Q: The target is cell division protein ZapC from Orbaceae: MTNKIIIRPSDNWRWYFDEKYDCLMLEISDDMIFRSRFSSKHLAPDAFEACRFSVNDTSAYYHFYESCSSLNLSEPQKVELVLNAIVARNFLRPQMPKSWYFTQQPVLFMPRFAELVEAEVQDTRQRINLLAVEIGEYASLCLIAEPIVYMSGKQFNISDVVKVMNDRLSSKNTIIDNPKNQEDEDQTIRELLYQICS

The starting nanobody, numbered sequentially, is: EVQLVESGGGLVQPGGSLRLSCAASDYTFSDLDMGWYRQAPGKGREFVAAIYIGGSTFYADSVKGRFTISRDNSKNTVYLQMNSLRAEDTAVYYCAADDPNDPALDYWGQGTQVTVSS

A: All structures and binding outcomes here are computed predictions, not laboratory measurements.

Q: The first trial is F29->I in the binder's CDR1, where F29 has no steady hold on the target. Claim: the variant is a better predicted binder than the starting design. Agree or disagree?

A: Disagree; it's about equal. I29 makes no lasting contact either, which probably explains the indifference. The starting design remains the running best.

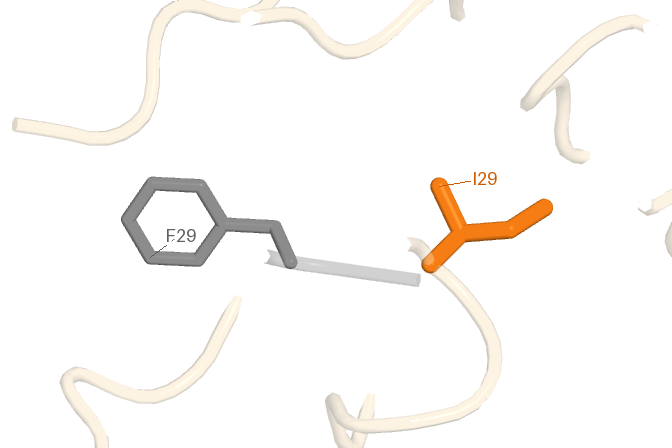
F29->I has no target residue near enough to draw; in close-ups, old side chains are gray, new ones orange and target residues blue. In every panel, a dashed line is a polar contact in that particular model; some don't hold up in repeat predictions, and the text doesn't count them.

Q: In the binder's CDR3, D102 hydrogen-bonds to and lies against target H42. Is D102->P neutral for predicted binding?

A: No, it's detrimental, and the variant has no reliable placement. Proline cannot supply the side-chain hydrogen bond and restricts the backbone, either of which could unsettle the loop. D102 stays.

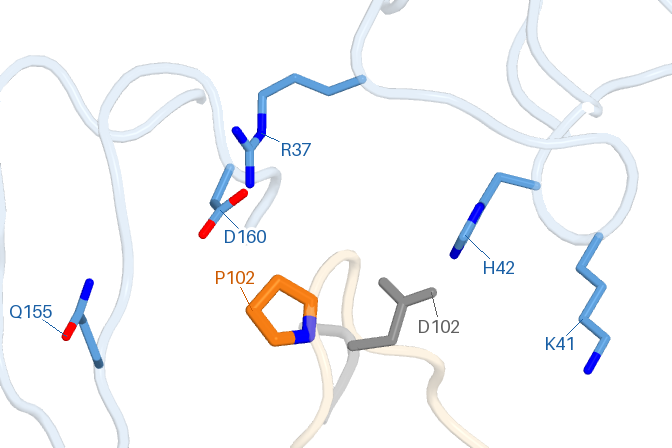
D102->P is shown with target R37, K41, H42, Q155 and D160.

Q: The binder's F58, in CDR2, rests against target Q122. Quick sanity check on F58->Y: predicted gain, loss, or wash?

A: A wash, so it isn't kept. Y58 only grazes target Q104, Q122 and R168, and the added hydroxyl seems to find no useful partner.

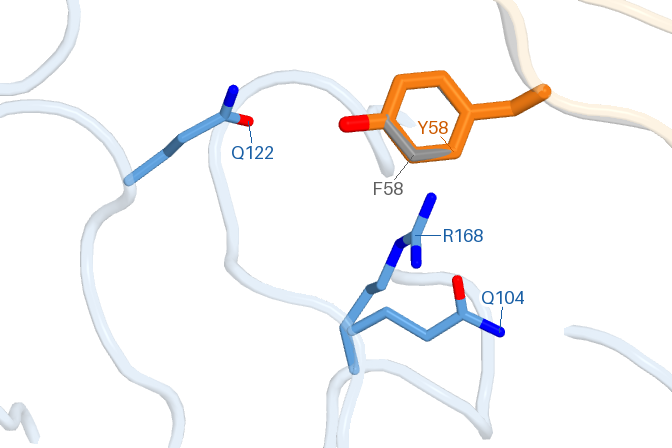
F58->Y is shown with target Q104, Q122 and R168.

Q: Next is M34->V + Y52->P + F58->N + N101->D. In CDR2, Y52 contacts target W100 and S152 and hydrogen-bonds to the W100 backbone, while F58 meets target Q122. M34 in CDR1 and N101 in CDR3 have no steady contacts. Tighter or looser predicted binding?

A: Tighter, and this becomes the running best. P52 sits against target W100 without the hydrogen bond, N58 brushes target S99, W100 and R168, and V34 and D101 have no firm contacts. Smaller CDR2 side chains may fit better around the tryptophan, but this trial can't apportion credit.

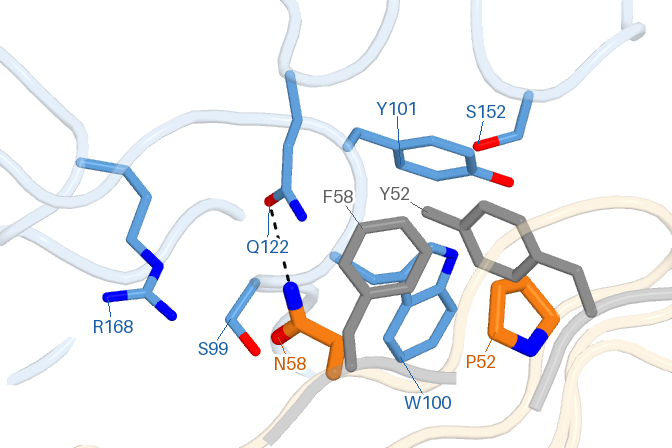
Y52->P + F58->N are shown with target S99, W100, Q122, S152 and R168.

Q: The binder's A104, in CDR3, touches target H42 and makes a backbone hydrogen bond to target Q95. Does A104->L bring stronger predicted binding than the running best?

A: No; it roughly matches, and A104 stays. Leucine reaches target F38, H42 and V161, a largely hydrophobic patch, but the bond to Q95 disappears. Those effects may cancel.

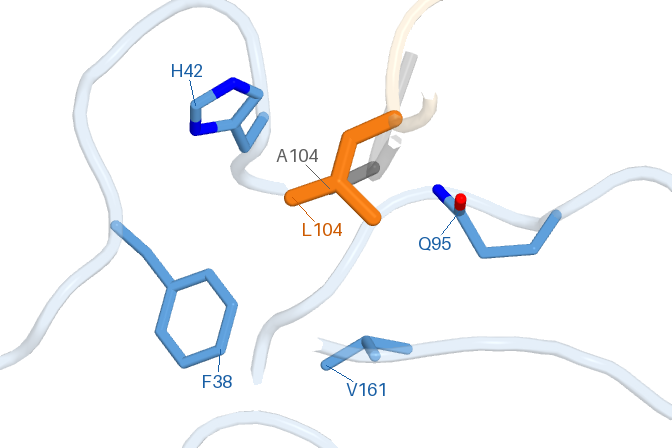
A104->L is shown with target F38, H42, Q95 and V161.

Q: Its neighbor L105 leans on target K41 and H42. Claim: the L105->R variant is a better predicted binder than the running best. Agree or disagree?

A: Disagree; it's predicted to bind worse and is dropped. R105 still meets K41 but loses H42. Leucine can cover the lysine's hydrocarbon stem, whereas arginine brings a second positive charge, a likely drawback.

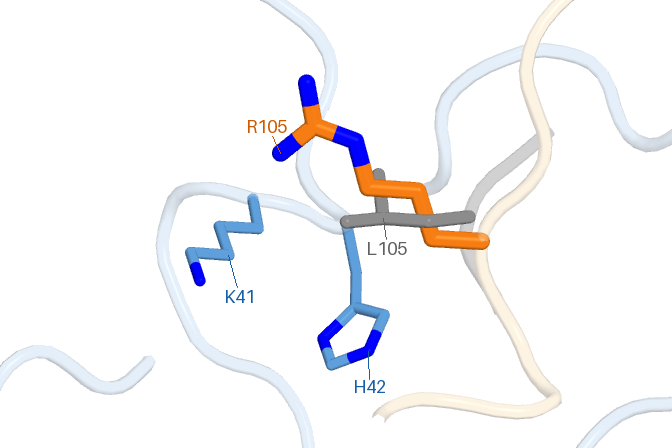
L105->R is shown with target K41 and H42.

Q: Now A50->V + A96->S + L105->F + D106->R. A50 in CDR2 touches target W100. In CDR3, A96 touches target M96, and L105 target K41 and H42. D106 lies against target Q95 and M96, hydrogen-bonds to the M96 backbone and forms a salt bridge with target K98. Is the set neutral in the prediction?

A: No, it's highly detrimental, with no trustworthy pose, and is discarded. Reversing the charge facing K98 is a plausible cause, though the other substitutions could also disturb the fit.

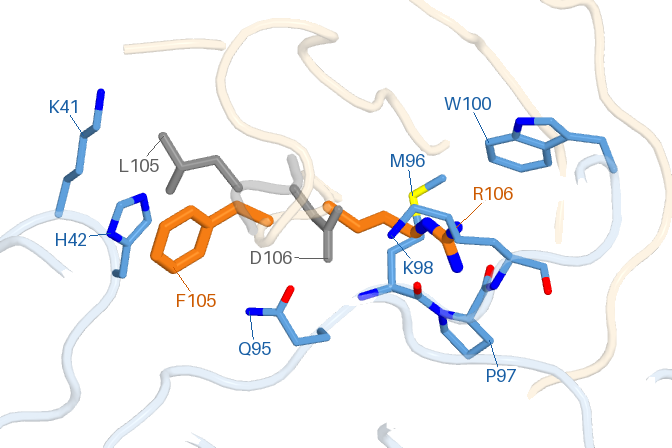
D106->R + L105->F are overlaid on the earlier pose with target K41, H42, Q95, M96 and K98.

Q: The binder's N58 only skims target S99, W100 and R168. Quick sanity check on N58->F: predicted gain, loss, or wash?

A: A loss, so N58 stays. The restored ring lies against target W100 and Q122, yet that doesn't pay. This isolates one of the earlier substitutions and suggests that a small polar residue suits the surroundings of S99 and R168 better.

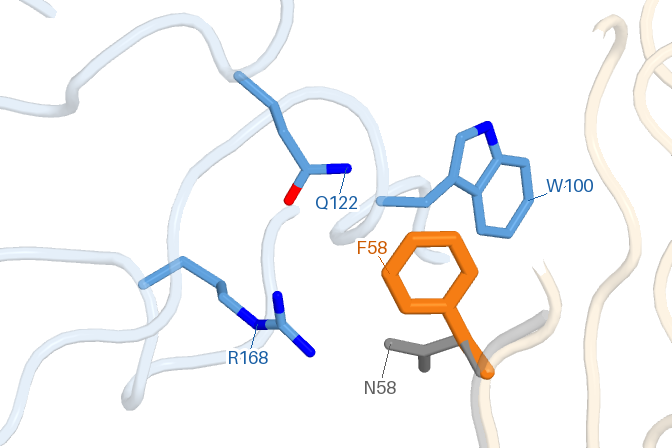
N58->F is shown with target W100, Q122 and R168.

Q: P52->Y + N58->F + D101->N restores three starting residues. P52 rests on target W100, N58 has the same light contacts, and D101 has no steady partner. Tighter or looser predicted binding?

A: Looser, with an uncertain pose, so the running best holds. Only V34 remains from the earlier set, and it appears insufficient alone. Since N58->F already hurts, the other reversions can't be judged separately.

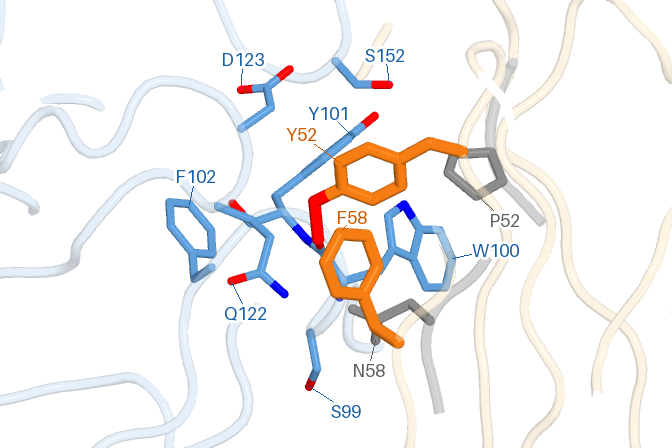
P52->Y + N58->F are shown with target S99, W100, Q122 and S152.

Q: Consider D33->A + D102->E + L105->Q + D106->S. D33 in CDR1 touches target W100 and pairs with target K154. D102 pairs with target K41 and hydrogen-bonds to target H42, and L105 touches both. D106 holds target Q95, M96 and K98. Does predicted binding get stronger?

A: No, it weakens greatly, no dependable pose emerges, and the set is dropped. Removing the acids facing K154 and K98 probably costs charge pairing, although no substitution is tested alone here.

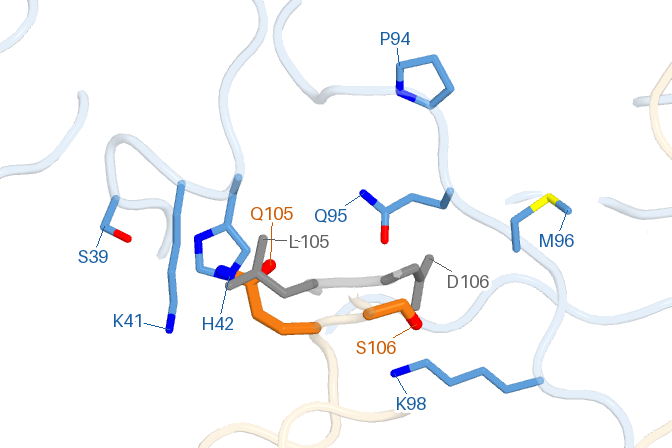
D106->S + L105->Q are shown with target K41, H42, Q95, M96 and K98.

Q: D98->Y + P103->Y + D106->E is all in CDR3. D98 and D106 both form salt bridges with target K98, D106 also holds target Q95 and M96, and P103 touches target F156 and D160. Claim: this variant is a better predicted binder. Agree or disagree?

A: Disagree; it's predicted to bind worse and isn't kept. Y98 meets target K98 and W100, and Y103 meets target K98, Y101 and F156. E106 keeps the salt bridge and the bond to the M96 backbone but loses the packing. Binder Y37 and A96 also lose their packing on target P97 and M96, respectively, so the extra bulk may pry this region apart.

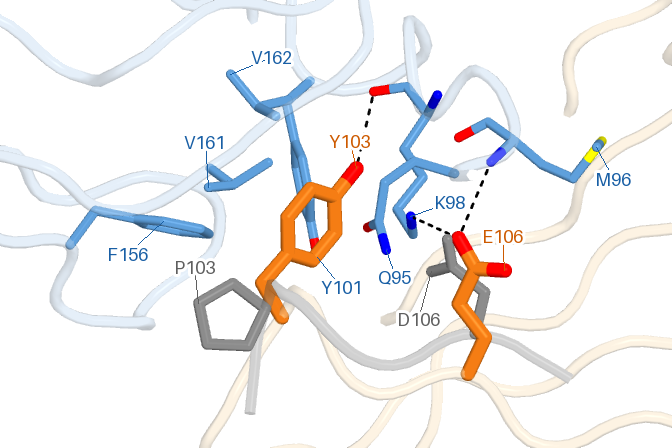
P103->Y + D106->E are shown with target Q95, M96, K98, Y101 and F156.

Q: Next, D31->S + D98->G + A104->L. D31 in CDR1 has no steady contact, D98 pairs with target K98, and A104 touches target H42 and bonds to target Q95. Is this neutral for predicted binding?

A: No, it's highly beneficial and becomes the running best. L104 reaches target F38, H42 and V161, this time keeping the backbone bond to Q95. G98 gives up the salt bridge and just grazes target M96, while S31 has no steady partner. In the binder's framework, K43 and G44 engage target E137, and D61 hydrogen-bonds to target Q104. Since A104->L alone is neutral, the gain needs at least one companion. Perhaps glycine lets the loop settle.

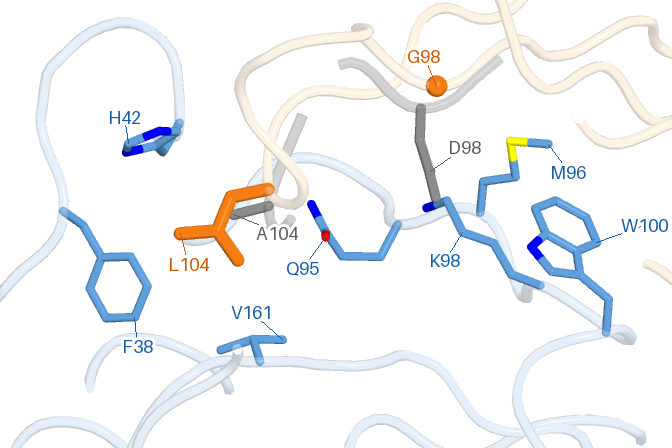
A104->L + D98->G are shown with target F38, H42, Q95, M96, K98 and V161.

Q: P100->L + D102->S + P103->V + L104->I also lies in CDR3. P100 brushes target K154, D102 holds target K41 and H42, and P103 rests on target F156. L104 contacts target F38, H42, V161 and Q95. Quick sanity check: predicted gain, loss, or wash?

A: A large loss, with no credible placement, so none is kept. Replacing both prolines may loosen the loop, and serine cannot form the salt bridge to K41, but the causes can't be separated.

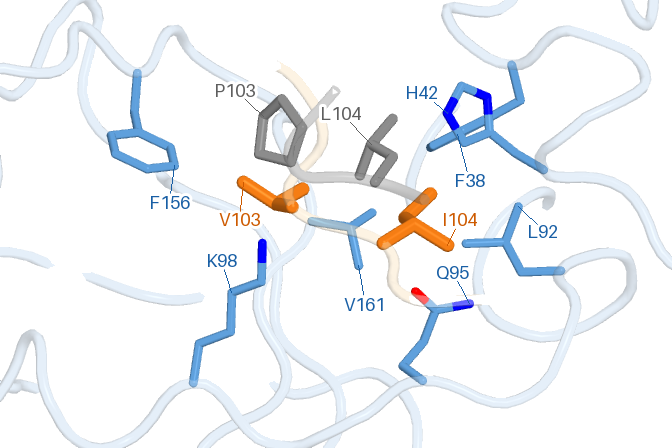
L104->I + P103->V are shown with target F38, H42, Q95, F156 and V161.

Q: In the running best, L105 lies against target K41. Tighter or looser predicted binding after L105->K?

A: Much looser, so leucine stays. K105 finds no stable contact, the pose shifts, and the binder's framework loses its hold on target E137 and Y138. As with arginine, a positive charge near K41 is the likely problem.

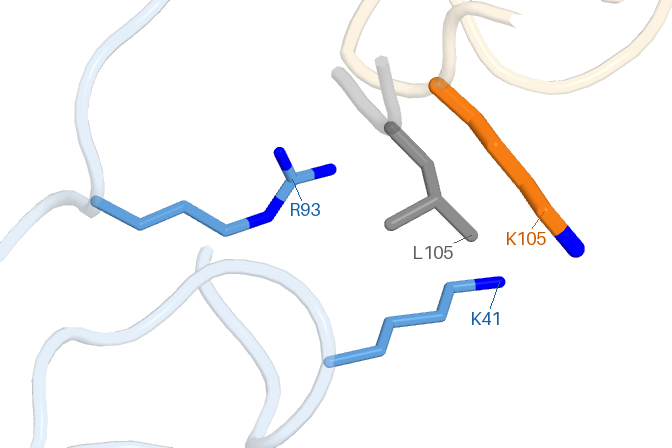
L105->K is shown with target K41 and R93.

Q: The binder's P52 sits against target W100. Does P52->R bring stronger predicted binding than the running best?

A: No, it weakens sharply, and P52 stays. R52 touches target W100, hydrogen-bonds to its backbone and to target S152, and forms a salt bridge with target D123. Those contacts don't explain the loss. The cost may lie elsewhere: binder G44 and N58 lose their bonds to target E137 and S99, and binder D61 comes near the like-charged target D167.

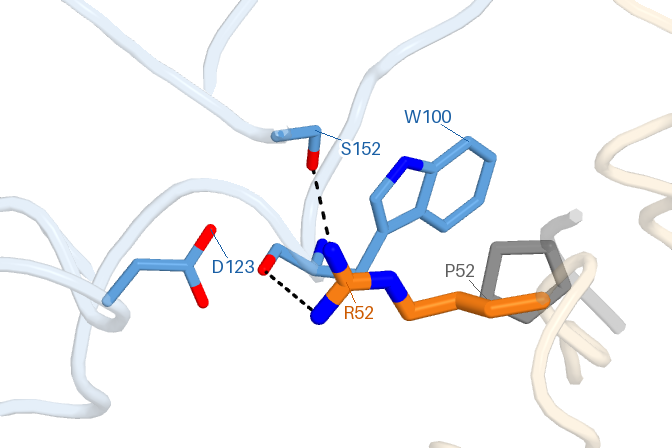
P52->R is shown with target W100, D123 and S152.

Q: Now D33->R + A97->D + D106->W. D33 touches target W100, A97 in CDR3 grazes target M96, and D106 holds target M96 and K98. Claim: this variant is a better predicted binder. Agree or disagree?

A: Disagree; it's predicted to bind far worse, has no reliable pose, and is dropped. Tryptophan cannot replace the salt bridge to K98, and the other substitutions put new charges near hydrophobic target side chains. Any of these could contribute.

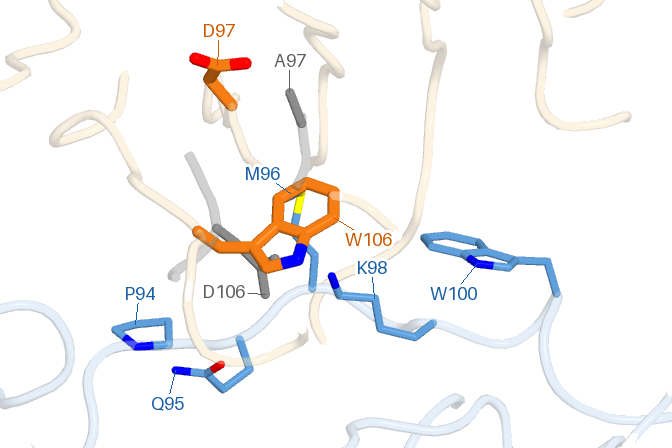
D106->W + A97->D are shown with target P94, Q95, M96, K98 and W100.

Q: In the running best, N58 hydrogen-bonds to target S99. Is N58->D neutral for predicted binding?

A: No, it's beneficial and is carried forward. D58 keeps the bond to S99 and adds a salt bridge with target R168. Aspartate is nearly the same shape as asparagine, so the added charge is the likely reason.

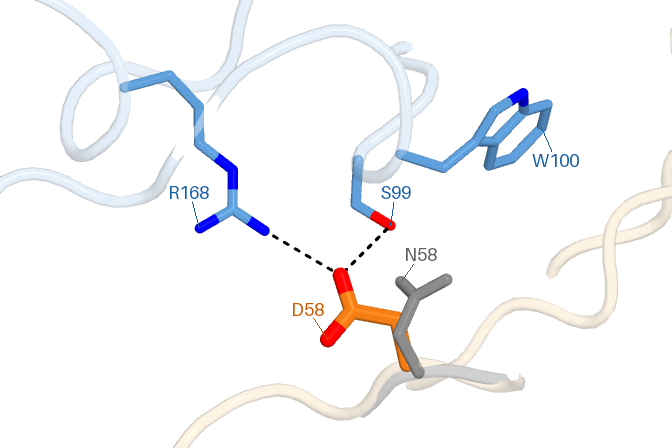
N58->D is shown with target S99, W100 and R168.

Q: Which design is best overall?

A: That last variant, predicted to bind far better than the start, with a confidently modelled interface. It carries D31->S + M34->V + Y52->P + F58->D + D98->G + N101->D + A104->L.

Its sequence is: EVQLVESGGGLVQPGGSLRLSCAASDYTFSSLDVGWYRQAPGKGREFVAAIPIGGSTDYADSVKGRFTISRDNSKNTVYLQMNSLRAEDTAVYYCAAGDPDDPLLDYWGQGTQVTVSS

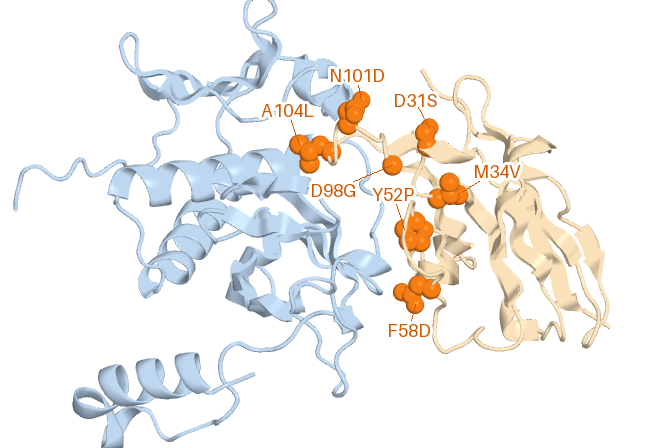
The final complex has the target in pale blue, the binder in pale orange and side chains that differ from the start as orange spheres.

Q: What does this target want from a binder?

A: The predictions favor short acidic side chains facing its positive residues: binder D58 at target R168 and S99, D102 at target K41 and H42, and D106 at target K98 and the M96 backbone. Every variant replacing D102 or D106 fares worse, though mostly alongside other substitutions. The salt bridge from binder D98 is dispensable.

They also favor close hydrophobic packing. Binder A50 and P52 sit compactly on target W100, while binder Y37, A96 and W108 cover target M96. Binder P103 meets target F156, and L104 meets target F38, H42 and V161, in a loop with glycine at 98. The framework adds polar contacts with target E137 and Q104.

They disfavor positive charge at binder position 105, arginine at 52, an aromatic ring at 58 and proline at 102. Extra contacts alone are no guarantee of better predicted binding, especially when existing ones are lost.